Substitutions in a nanobody designed against Hafnia alvei GrdX

The nanobody covered a mostly helical surface of the GrdX protein from Hafnia alvei. This surface ran along a helix near the C-terminus, where acidic and polar side chains bordered a hydrophobic patch, and took in a neighboring loop and part of an N-terminal helix. All structures were modeled, and every binding outcome is a prediction drawn from those models rather than a measurement.

Target sequence: MNAPYIISNNPAVYAKYGESAHGELSLSKQEGYLQVLLAARNAIHQGHHLLMHPESGSVKPYQTPYRSLLLEVNDTLDMDSLLMIEQAIARFQGFIEMRAIPQQHHYSQETLQDFQTIDLSLVTQGFVQTMEKT

Starting nanobody: QVQLQESGGGLVQAGGSLRLSCVASGRPVSELFVVWFRQAPGKERKFVAAIARVITYYAESVKGRFTISRDNAKNTVHLQMNSLKPEDTAVYYCHSQDYNGNDEYWGKGTQVTVSS

Predicted structure:
């Protein structure tokens, strides 16, 4: 297993993994949901591999403003990762075209915190399951 | 310290219903972020539904068929499963944590089997 890391726009992920990052799990911060997907695609083209489905748990972009993805550093193009990320980007862009993506300012602070907690749980379980395979 | 106990699993025909319960002890369930996961044999554990402070959240495959709810008086989270399909067959696990992602606990799981 090469070094895993997270790409995320979620402040709760930053708080859990950023402050206590003693080199075990690094973090790449992004400003928005689409930016997370695009950063992951760029990393995949550099040979990094997705360690979880970018739409984990069938969570759709229009249902939450937050997304966290788990990747591993590698040096070969993984075609499965590329297919998954391109499908996720295409789905997100389809929701943009239909104007079906709510903005973060439409939610109460408590609702945003709940979405952050859910996203954190999904990426954490992705990491736990990845470590269980090794 | 929290302990979680699932119940309500069993064998049911396709199209039927089951109601799972996750009884918490050690902390009020109103203070917990609770998630149901499921795991079919030989498969990875998958998210099913979550209940947080003000929202509930569902995997797309169960949305409209499953309902997660909290009963604070009984310190219990329920998963009402309607219109069951054979692909819903799995061990269902209750998981809790605080809202910062810490203090995680798992139940032992309850088997759900949906026959065609």
């Amino acid at each position: 297993m090469n070094a895993p890391y997270i790409i995320s726009n979620n402040p709760a992920v930053y708080a859990k993994y950023g402050e206590s990052a003693h080199g075990e799990l690094s973090l790449s911060k992004q400003e928005g949901y689409l930016q997370v997907l695009l950063a992951a695609r760029n990393a995949i083209h550099q040979g990094h591999h997705l360690l979880m489905h970018p739409e984990s748990g069938s969570v759709k972009p229009y249902q939450t403003p937050y997304r966290s993805l788990l990747l591993e550093v590698n040096d070969t193009l993984d075609m499965d990762s590329l297919l998954m990320i391109e499908q996720a980007i295409a789905r997100f862009q389809g929701f943009i075209e239909m104007r079906a993506i709510p903005q973060q300012h439409h939610y109460s602070q408590e609702t945003l915190q709940d979405f952050q907690t859910i996203d954190l749980s999904l990426v954490t379980q992705g990491f736990v399951q990845t470590m269980e395979k090794t | 310290q929290v302990q979680l106990q699932e119940s309500g699993g069993g064998l049911v025909q396709a199209g039927g219903s089951l109601r799972l319960s996750c009884v918490a002890s050690g902390r009020p369930v109103s203070e917990l972020f609770v998630v149901w996961f499921r795991q079919a044999p030989g498969k990875e554990r998958k998210f099913v539904a979550a209940i947080a402070r003000v929202i509930t959240y569902y995997a797309e495959s169960v949305k409209g068929r499953f309902t997660i709810s909290r009963d604070n008086a009984k310190n219990t989270v329920h998963l009402q499963m309607n219109s069951l399909k054979p692909e819903d067959t799995a061990v269902y696990y209750c998981h809790s944590q605080d809202y910062n992602g810490n203090d995680e606990y798992w139940g032992k799981g309850t088997q759900v089997t949906v026959s065609s």

Numbering is sequential along each chain, not an antibody scheme. Target residues are identified as such, and all others belong to the binder. Initially, CDR2 lay against the target helix from E110 to I118, CDR3 reached target K16 and T117, and the framework covered the far end of that helix. Each variant was made from and compared with the best design so far, called the parent.

The first variant combined F33→N, A52→R, V54→Y and I55→K, and it greatly underperformed in silico. In the parent, F33 of CDR1 rested on target T117, I118 and S121, while the three CDR2 residues gathered around target D114. The variant could not be placed reliably on the target. Lost hydrophobic contact and added bulk were both plausible causes, but no single substitution could be blamed.

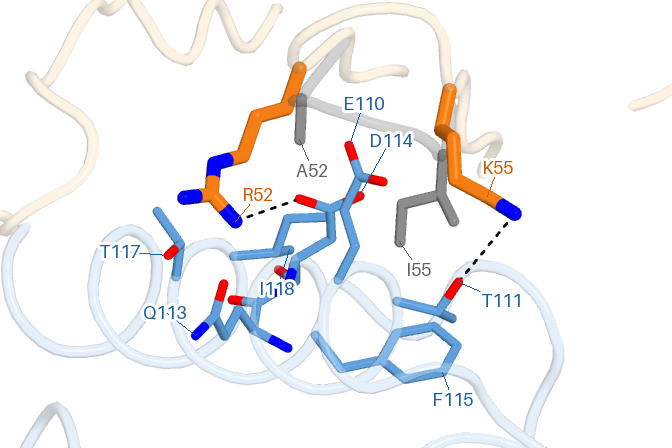
I55→K and A52→R are shown near target D114, F115 and I118, with old side chains gray, new ones orange and target residues blue. Here and below, any dashes link polar atoms that lie close in one sampled model; the text counts only contacts that most of the models share.

With I55→W alone, predicted affinity decreased sharply. I55 had fitted against target D114, F115 and I118 and made a backbone hydrogen bond to that aspartate, whereas tryptophan yielded no dependable model of the complex. Both side chains are hydrophobic, so the size and shape of the indole ring were the likelier problem.

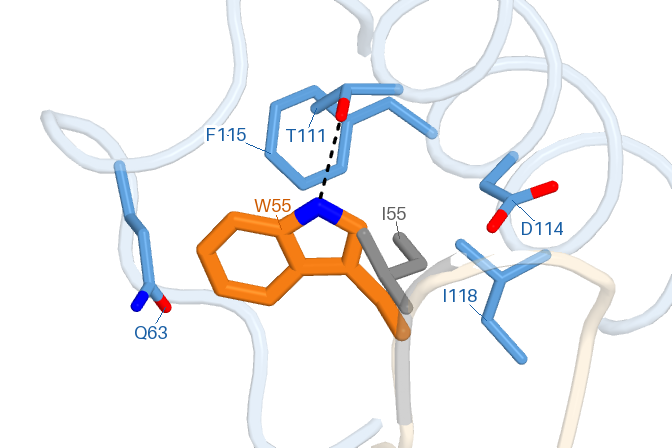
I55→W is shown with target T111, D114, F115 and I118.

Y57→H, also in CDR2, left predicted affinity about the same. Histidine kept the tyrosine's contact with target I118, exchanged target F115 for target V59, and hydrogen-bonded to the backbone of target G57. Framework E60 gained a backbone hydrogen bond to target S58. These loop contacts may have offset the loss on the helix, and the parent was retained.

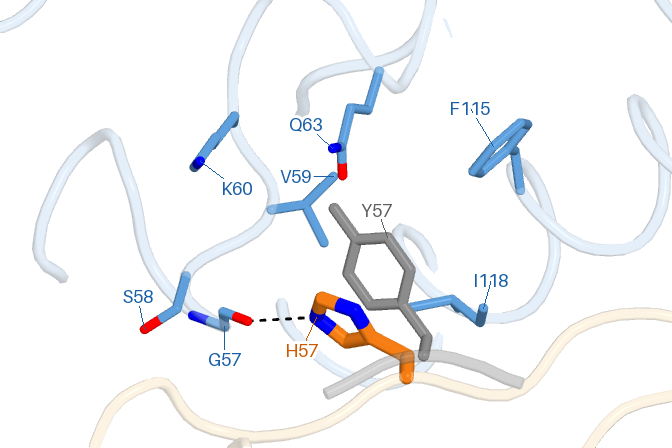
Y57→H is shown among target G57, V59, F115 and I118.

Y57→R performed on a par with the parent in silico and was not adopted. Arginine retained contact with target I118, left target F115, and lay against target Q63, hydrogen-bonding to its backbone. E60 again bonded to target S58, while R45 lost its hydrogen bond to target Q125. Position 57 thus appeared to accept quite different side chains.

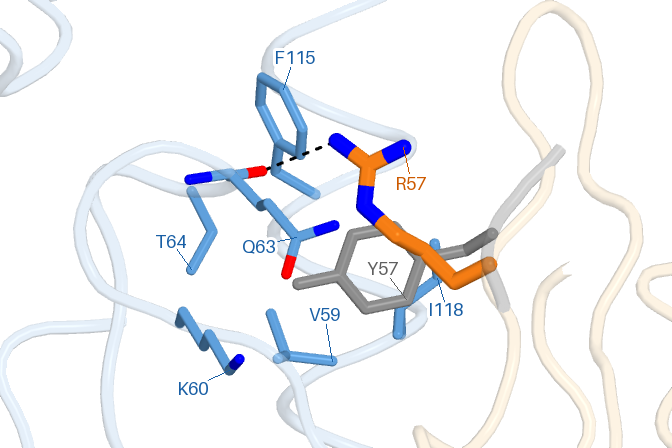
Y57→R appears beside target Q63, F115 and I118.

Combining Y57→E, Y99→E, N102→S and E104→D caused a large decrease in predicted affinity. E57 touched target I118 but not target F115. The backbone hydrogen bond from position 99 to target T117 disappeared, and none of the substituted CDR3 residues held a lasting contact. Extra negative charge may have been unfavorable near the acidic target D114.

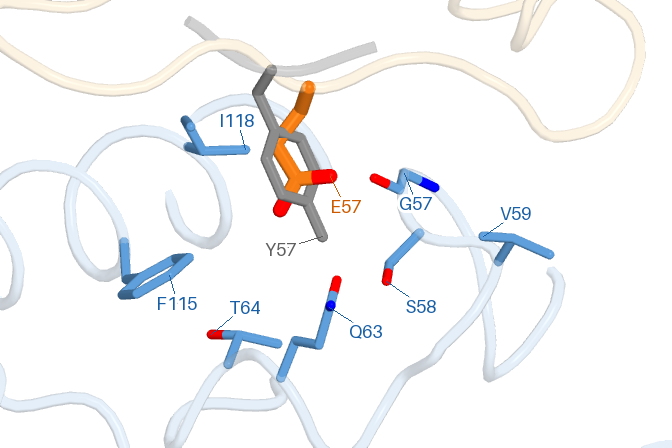
Y57→E is shown with target V59, Q63, F115 and I118.

The variant carrying R53→Y, Y57→F, A59→W and Y99→H underperformed in silico. Y53 kept the backbone hydrogen bond to target D114 but lost the arginine's salt bridge and packing. F57 lay against target D114, F115 and I118, W59 reached target S56, and H99 preserved the backbone bond to target T117. Elsewhere, I55 lost contact with target I118. The added aromatic contacts apparently did not make up for the losses.

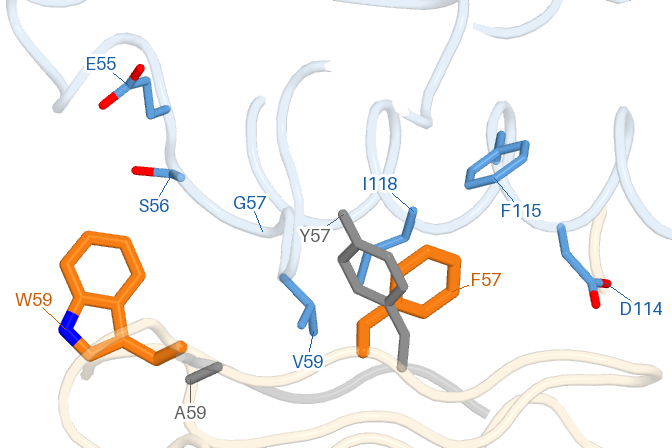
Y57→F and A59→W are shown with target S56, D114, F115 and I118.

V35→I, A52→L, I55→L and G101→P together lowered predicted affinity steeply. In the parent, V35 only grazed target S121, A52 and I55 sat against target D114, and G101 made a backbone hydrogen bond to target K16. No reliable placement emerged for the variant. Crowding in CDR2 or proline's restriction of the CDR3 backbone could have contributed.

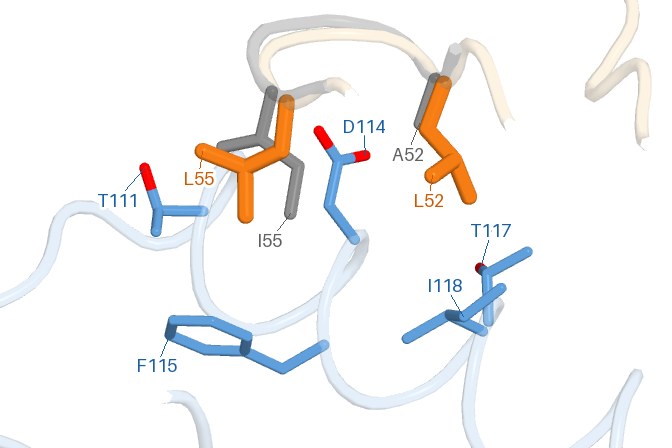
I55→L and A52→L appear near target D114, F115 and I118.

A variant with I55→V, G101→P, N102→D and E104→D fell far below the parent in silico. The shorter valine still met target D114 and F115 but no longer reached target I118. Proline leaned on target K16 without the glycine's backbone hydrogen bond, and neither aspartate engaged the target steadily. Changes in either loop could have been responsible.

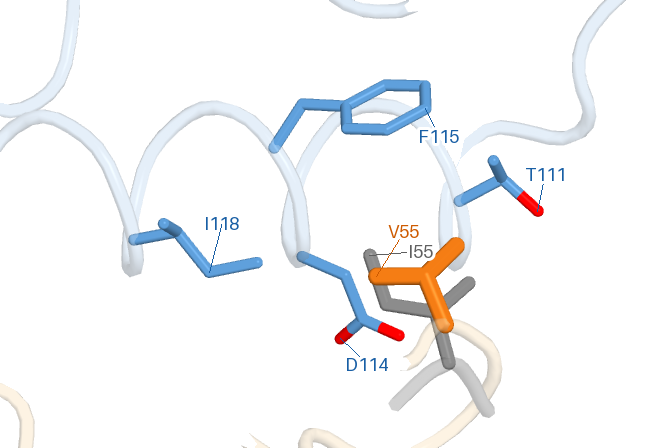
I55→V is shown with target T111, D114, F115 and I118.

Predicted affinity decreased with R53→A, V54→Y, Y57→T and E104→I. Positions 53 and 54 kept their backbone hydrogen bonds to target D114, but the arginine's salt bridge and the valine's contact with target T111 were gone. T57 touched target V59 and I118 without reaching target F115, and I104 made no stable contact. The losses were too dispersed to assign to one substitution.

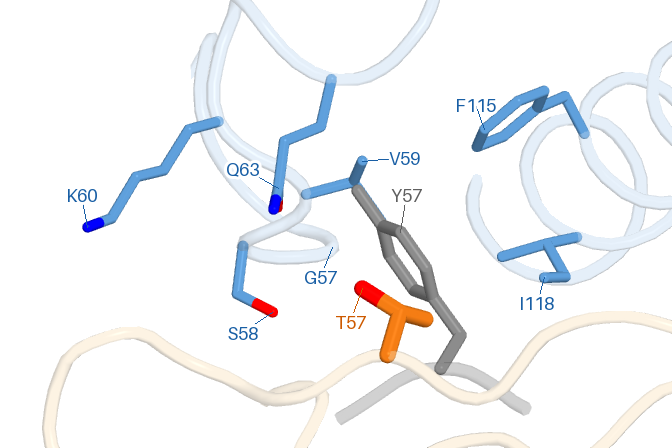
Y57→T is shown among target V59, F115 and I118.

F33→L, R53→Y, N100→Y and N102→I gave a variant that underperformed by a wide margin in silico. L33 stayed on target T117 and I118 but lost target S121, and Y53 could not form the salt bridge to target D114. Y100 only skimmed the surface, and I102 had no steady partner. The new CDR3 side chains therefore seemed to offer little in return.

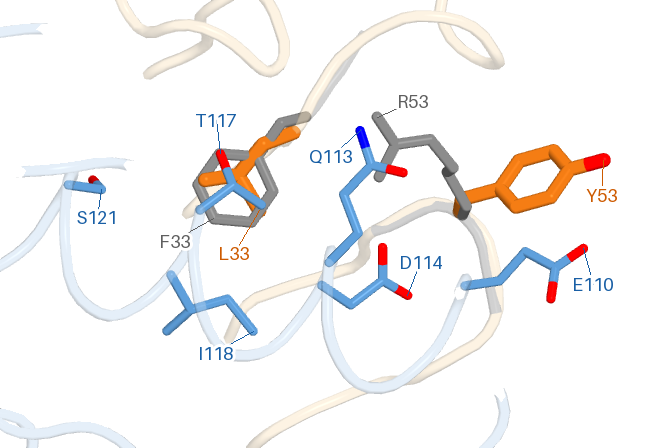
R53→Y and F33→L are shown with target E110, D114, T117, I118 and S121.

The single substitution A52→H greatly decreased predicted affinity. The alanine methyl group had sat directly against target D114, and with histidine the complex could not be modeled with confidence. This suggested that there was no room for a ring where CDR2 approached the helix.

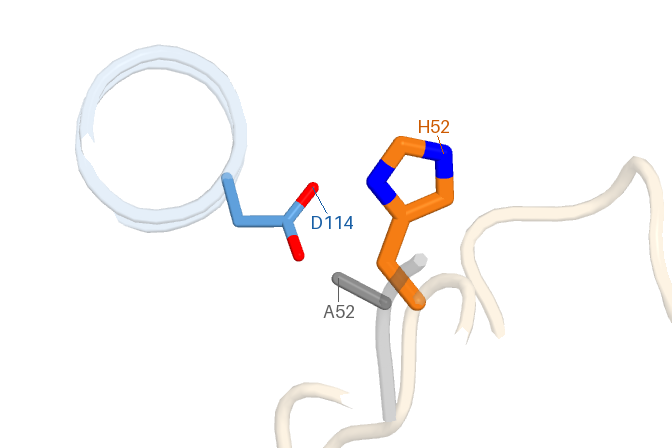
A52→H is shown beside target D114, with the variant laid onto the parent's pose.

The single substitution A52→G increased predicted affinity, and this variant became the parent. Glycine only brushed target D114. F33 shifted its contact from target S121 to target D114, F47 gained target I118, and R53 hydrogen-bonded to target Q113 while giving up its packing and salt bridge with target D114. Removing the methyl group may have let the loop settle more favorably, and that salt bridge was evidently dispensable.

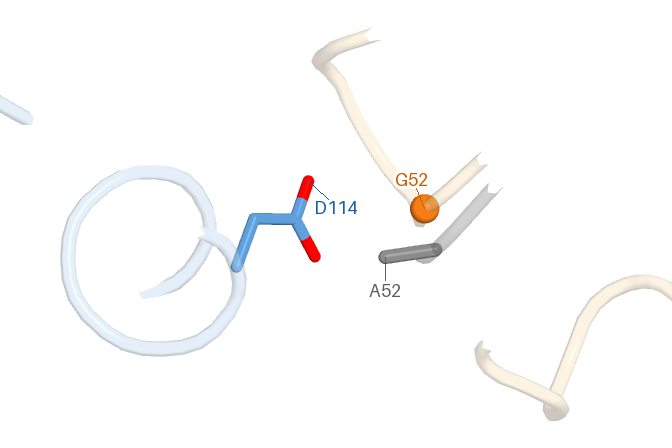
A52→G is shown beside target D114.

Against this new parent, G52→R, R53→K, I55→R and H95→S underperformed severely in silico. The parent's R53 had bonded to target Q113, I55 had nestled against target T111, D114 and F115, and H95 had lightly touched target S121. The variant had no trustworthy bound arrangement. Although arginine might seem suited to an acidic surface, its bulk at positions 52 and 55 probably outweighed any attraction.

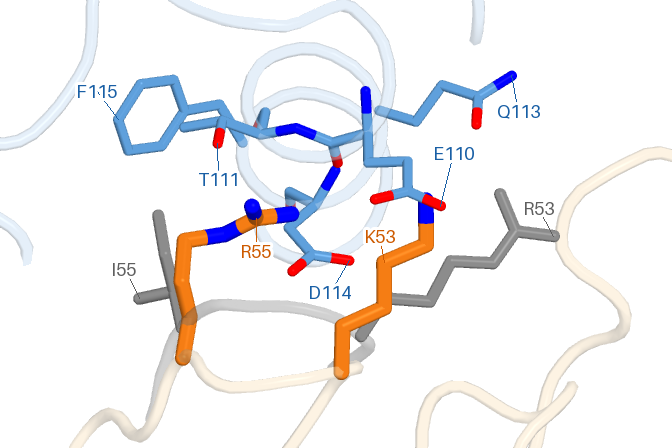
I55→R and R53→K are shown near target E110, Q113, D114 and F115, with the variant laid onto the parent's pose.

F33→V, V54→R, N102→G and E104→D together outperformed the parent in silico, and all were carried forward alongside G52. R54 kept the backbone bond to target D114 and added contact with target T111 and a salt bridge to target E110. V33 left target D114 but stayed on target T117 and I118, while A50 and I55 also gained contact with target I118. G102 formed a backbone hydrogen bond to target K16, and D104 preserved the salt bridge that E104 had made with that lysine in the parent. Smaller side chains may have allowed a closer fit, but no substitution could be credited alone.

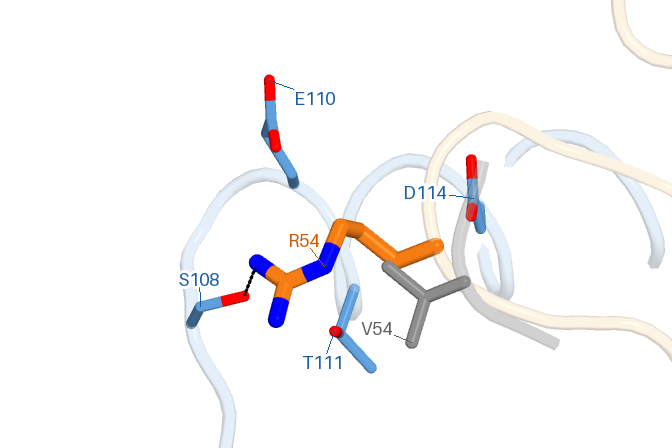
V54→R is shown with target S108, E110, T111 and D114.

V35→G made no appreciable difference to predicted affinity and was not kept. Valine had made only marginal contact with target S121, and glycine made no steady contact. Hydrogen bonds from H95 to target S121 and from Q97 to target K16 were also lost, suggesting that neither was essential.

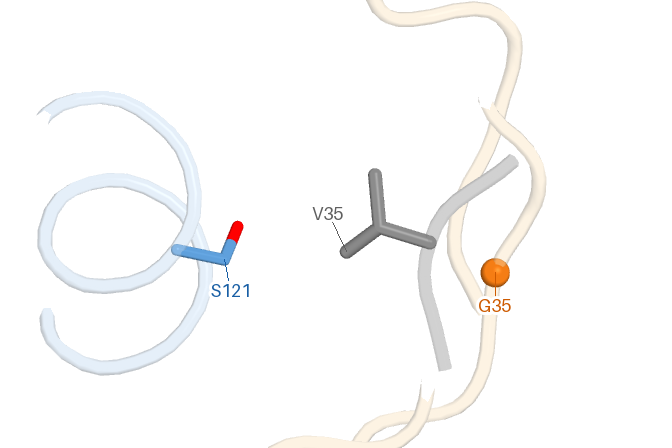
V35→G appears near target S121.

The D98→V variant roughly matched the parent in silico and did not replace it. Both side chains merely grazed target T117, although R53 lost its hydrogen bond to target Q113. The charge at this peripheral CDR3 position seemed to matter little.

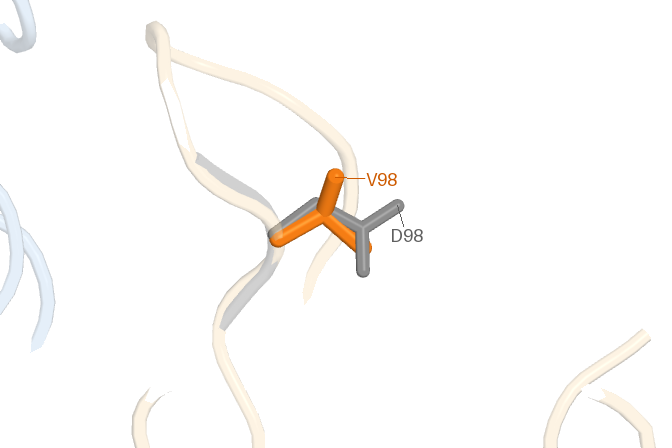
D98→V is shown with no target residue close enough to be drawn.

With R54→N, A59→G, Q97→N and Y99→F, predicted affinity decreased. N54 replaced the salt bridge to target E110 with a hydrogen bond, G59 scarcely met target S58, and N97 bonded to target S121 instead of target K16. Lacking the tyrosine hydroxyl, F99 made no hydrogen bond to target D114, and it also lost contact with target T117. R53 gained salt bridges to target E110 and D114, which apparently did not compensate.

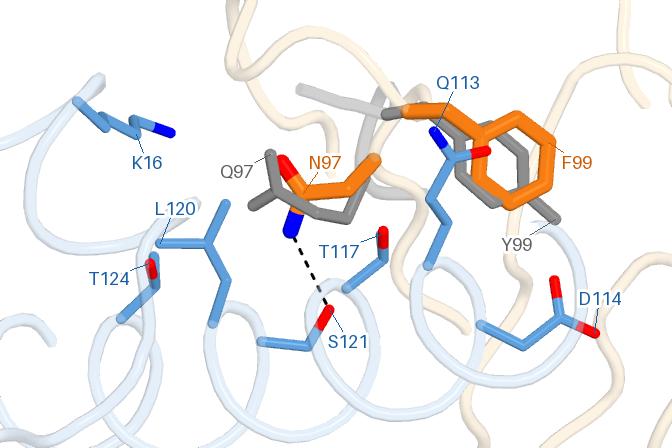
Q97→N and Y99→F are shown with target K16, Q113, D114, T117 and S121.

R54→T left predicted affinity essentially unchanged, so the parent stood. Threonine lost the salt bridge to target E110 but still lay against that residue, kept the backbone bond to target D114, and added hydrogen bonds to target T111 and D114. Short-range polar contacts could apparently stand in for the charge pair.

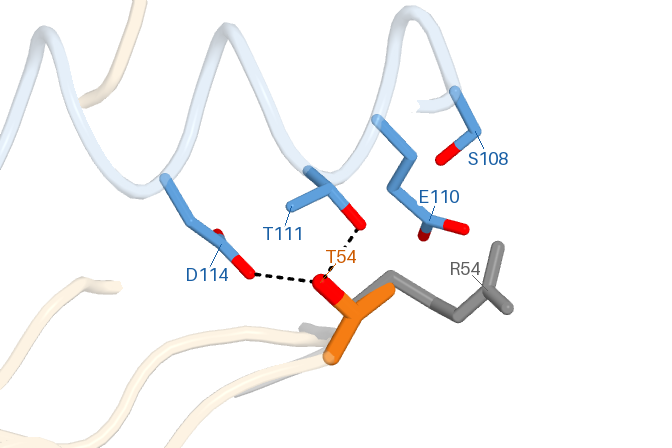
R54→T is shown with target S108, E110, T111 and D114.

The best design overall carried F33→V, A52→G, V54→R, N102→G and E104→D, and it far outperformed the starting nanobody in silico, with a confidently modeled interface.

Final nanobody: QVQLQESGGGLVQAGGSLRLSCVASGRPVSELVVVWFRQAPGKERKFVAAIGRRITYYAESVKGRFTISRDNAKNTVHLQMNSLKPEDTAVYYCHSQDYNGGDDYWGKGTQVTVSS

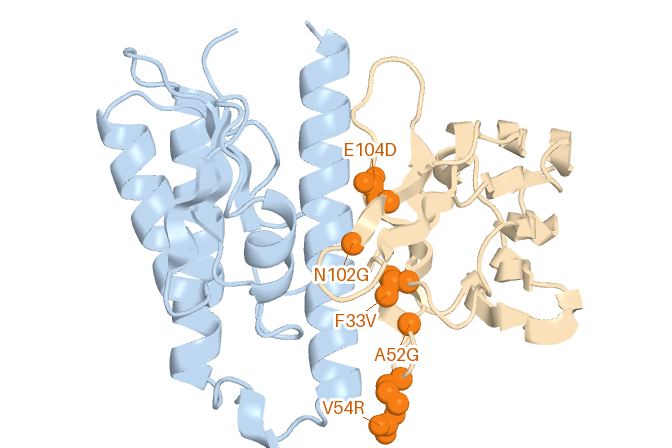
The whole final complex is shown with the target pale blue, the binder pale orange and the side chains that differ from the start as orange spheres.

The predictions favored a binder whose CDR2 fitted closely around target D114, with backbone hydrogen bonds from positions 53 to 55. Glycine was preferred at 52, and isoleucine at 55 suited the hydrophobic surface of target F115 and I118. Every variant that replaced I55 fared far worse, although only tryptophan was tested alone. Position 54 accepted arginine or threonine near target E110, and position 57 accepted tyrosine, histidine or arginine.

Around this center, the favored design placed V33 and A50 on target I118, and the framework aromatics F37, F47 and W106 over the region of target L122 and Q125. Its CDR3 offered Y99 to target D114, and a flexible G102 and an acidic D104 to target K16, though their separate contributions were not isolated. The predictions argued most clearly against bulk at 52 or a large ring at 55 and, on the weaker evidence of combined substitutions, against proline at 101 or added acidic side chains at 57 and 99.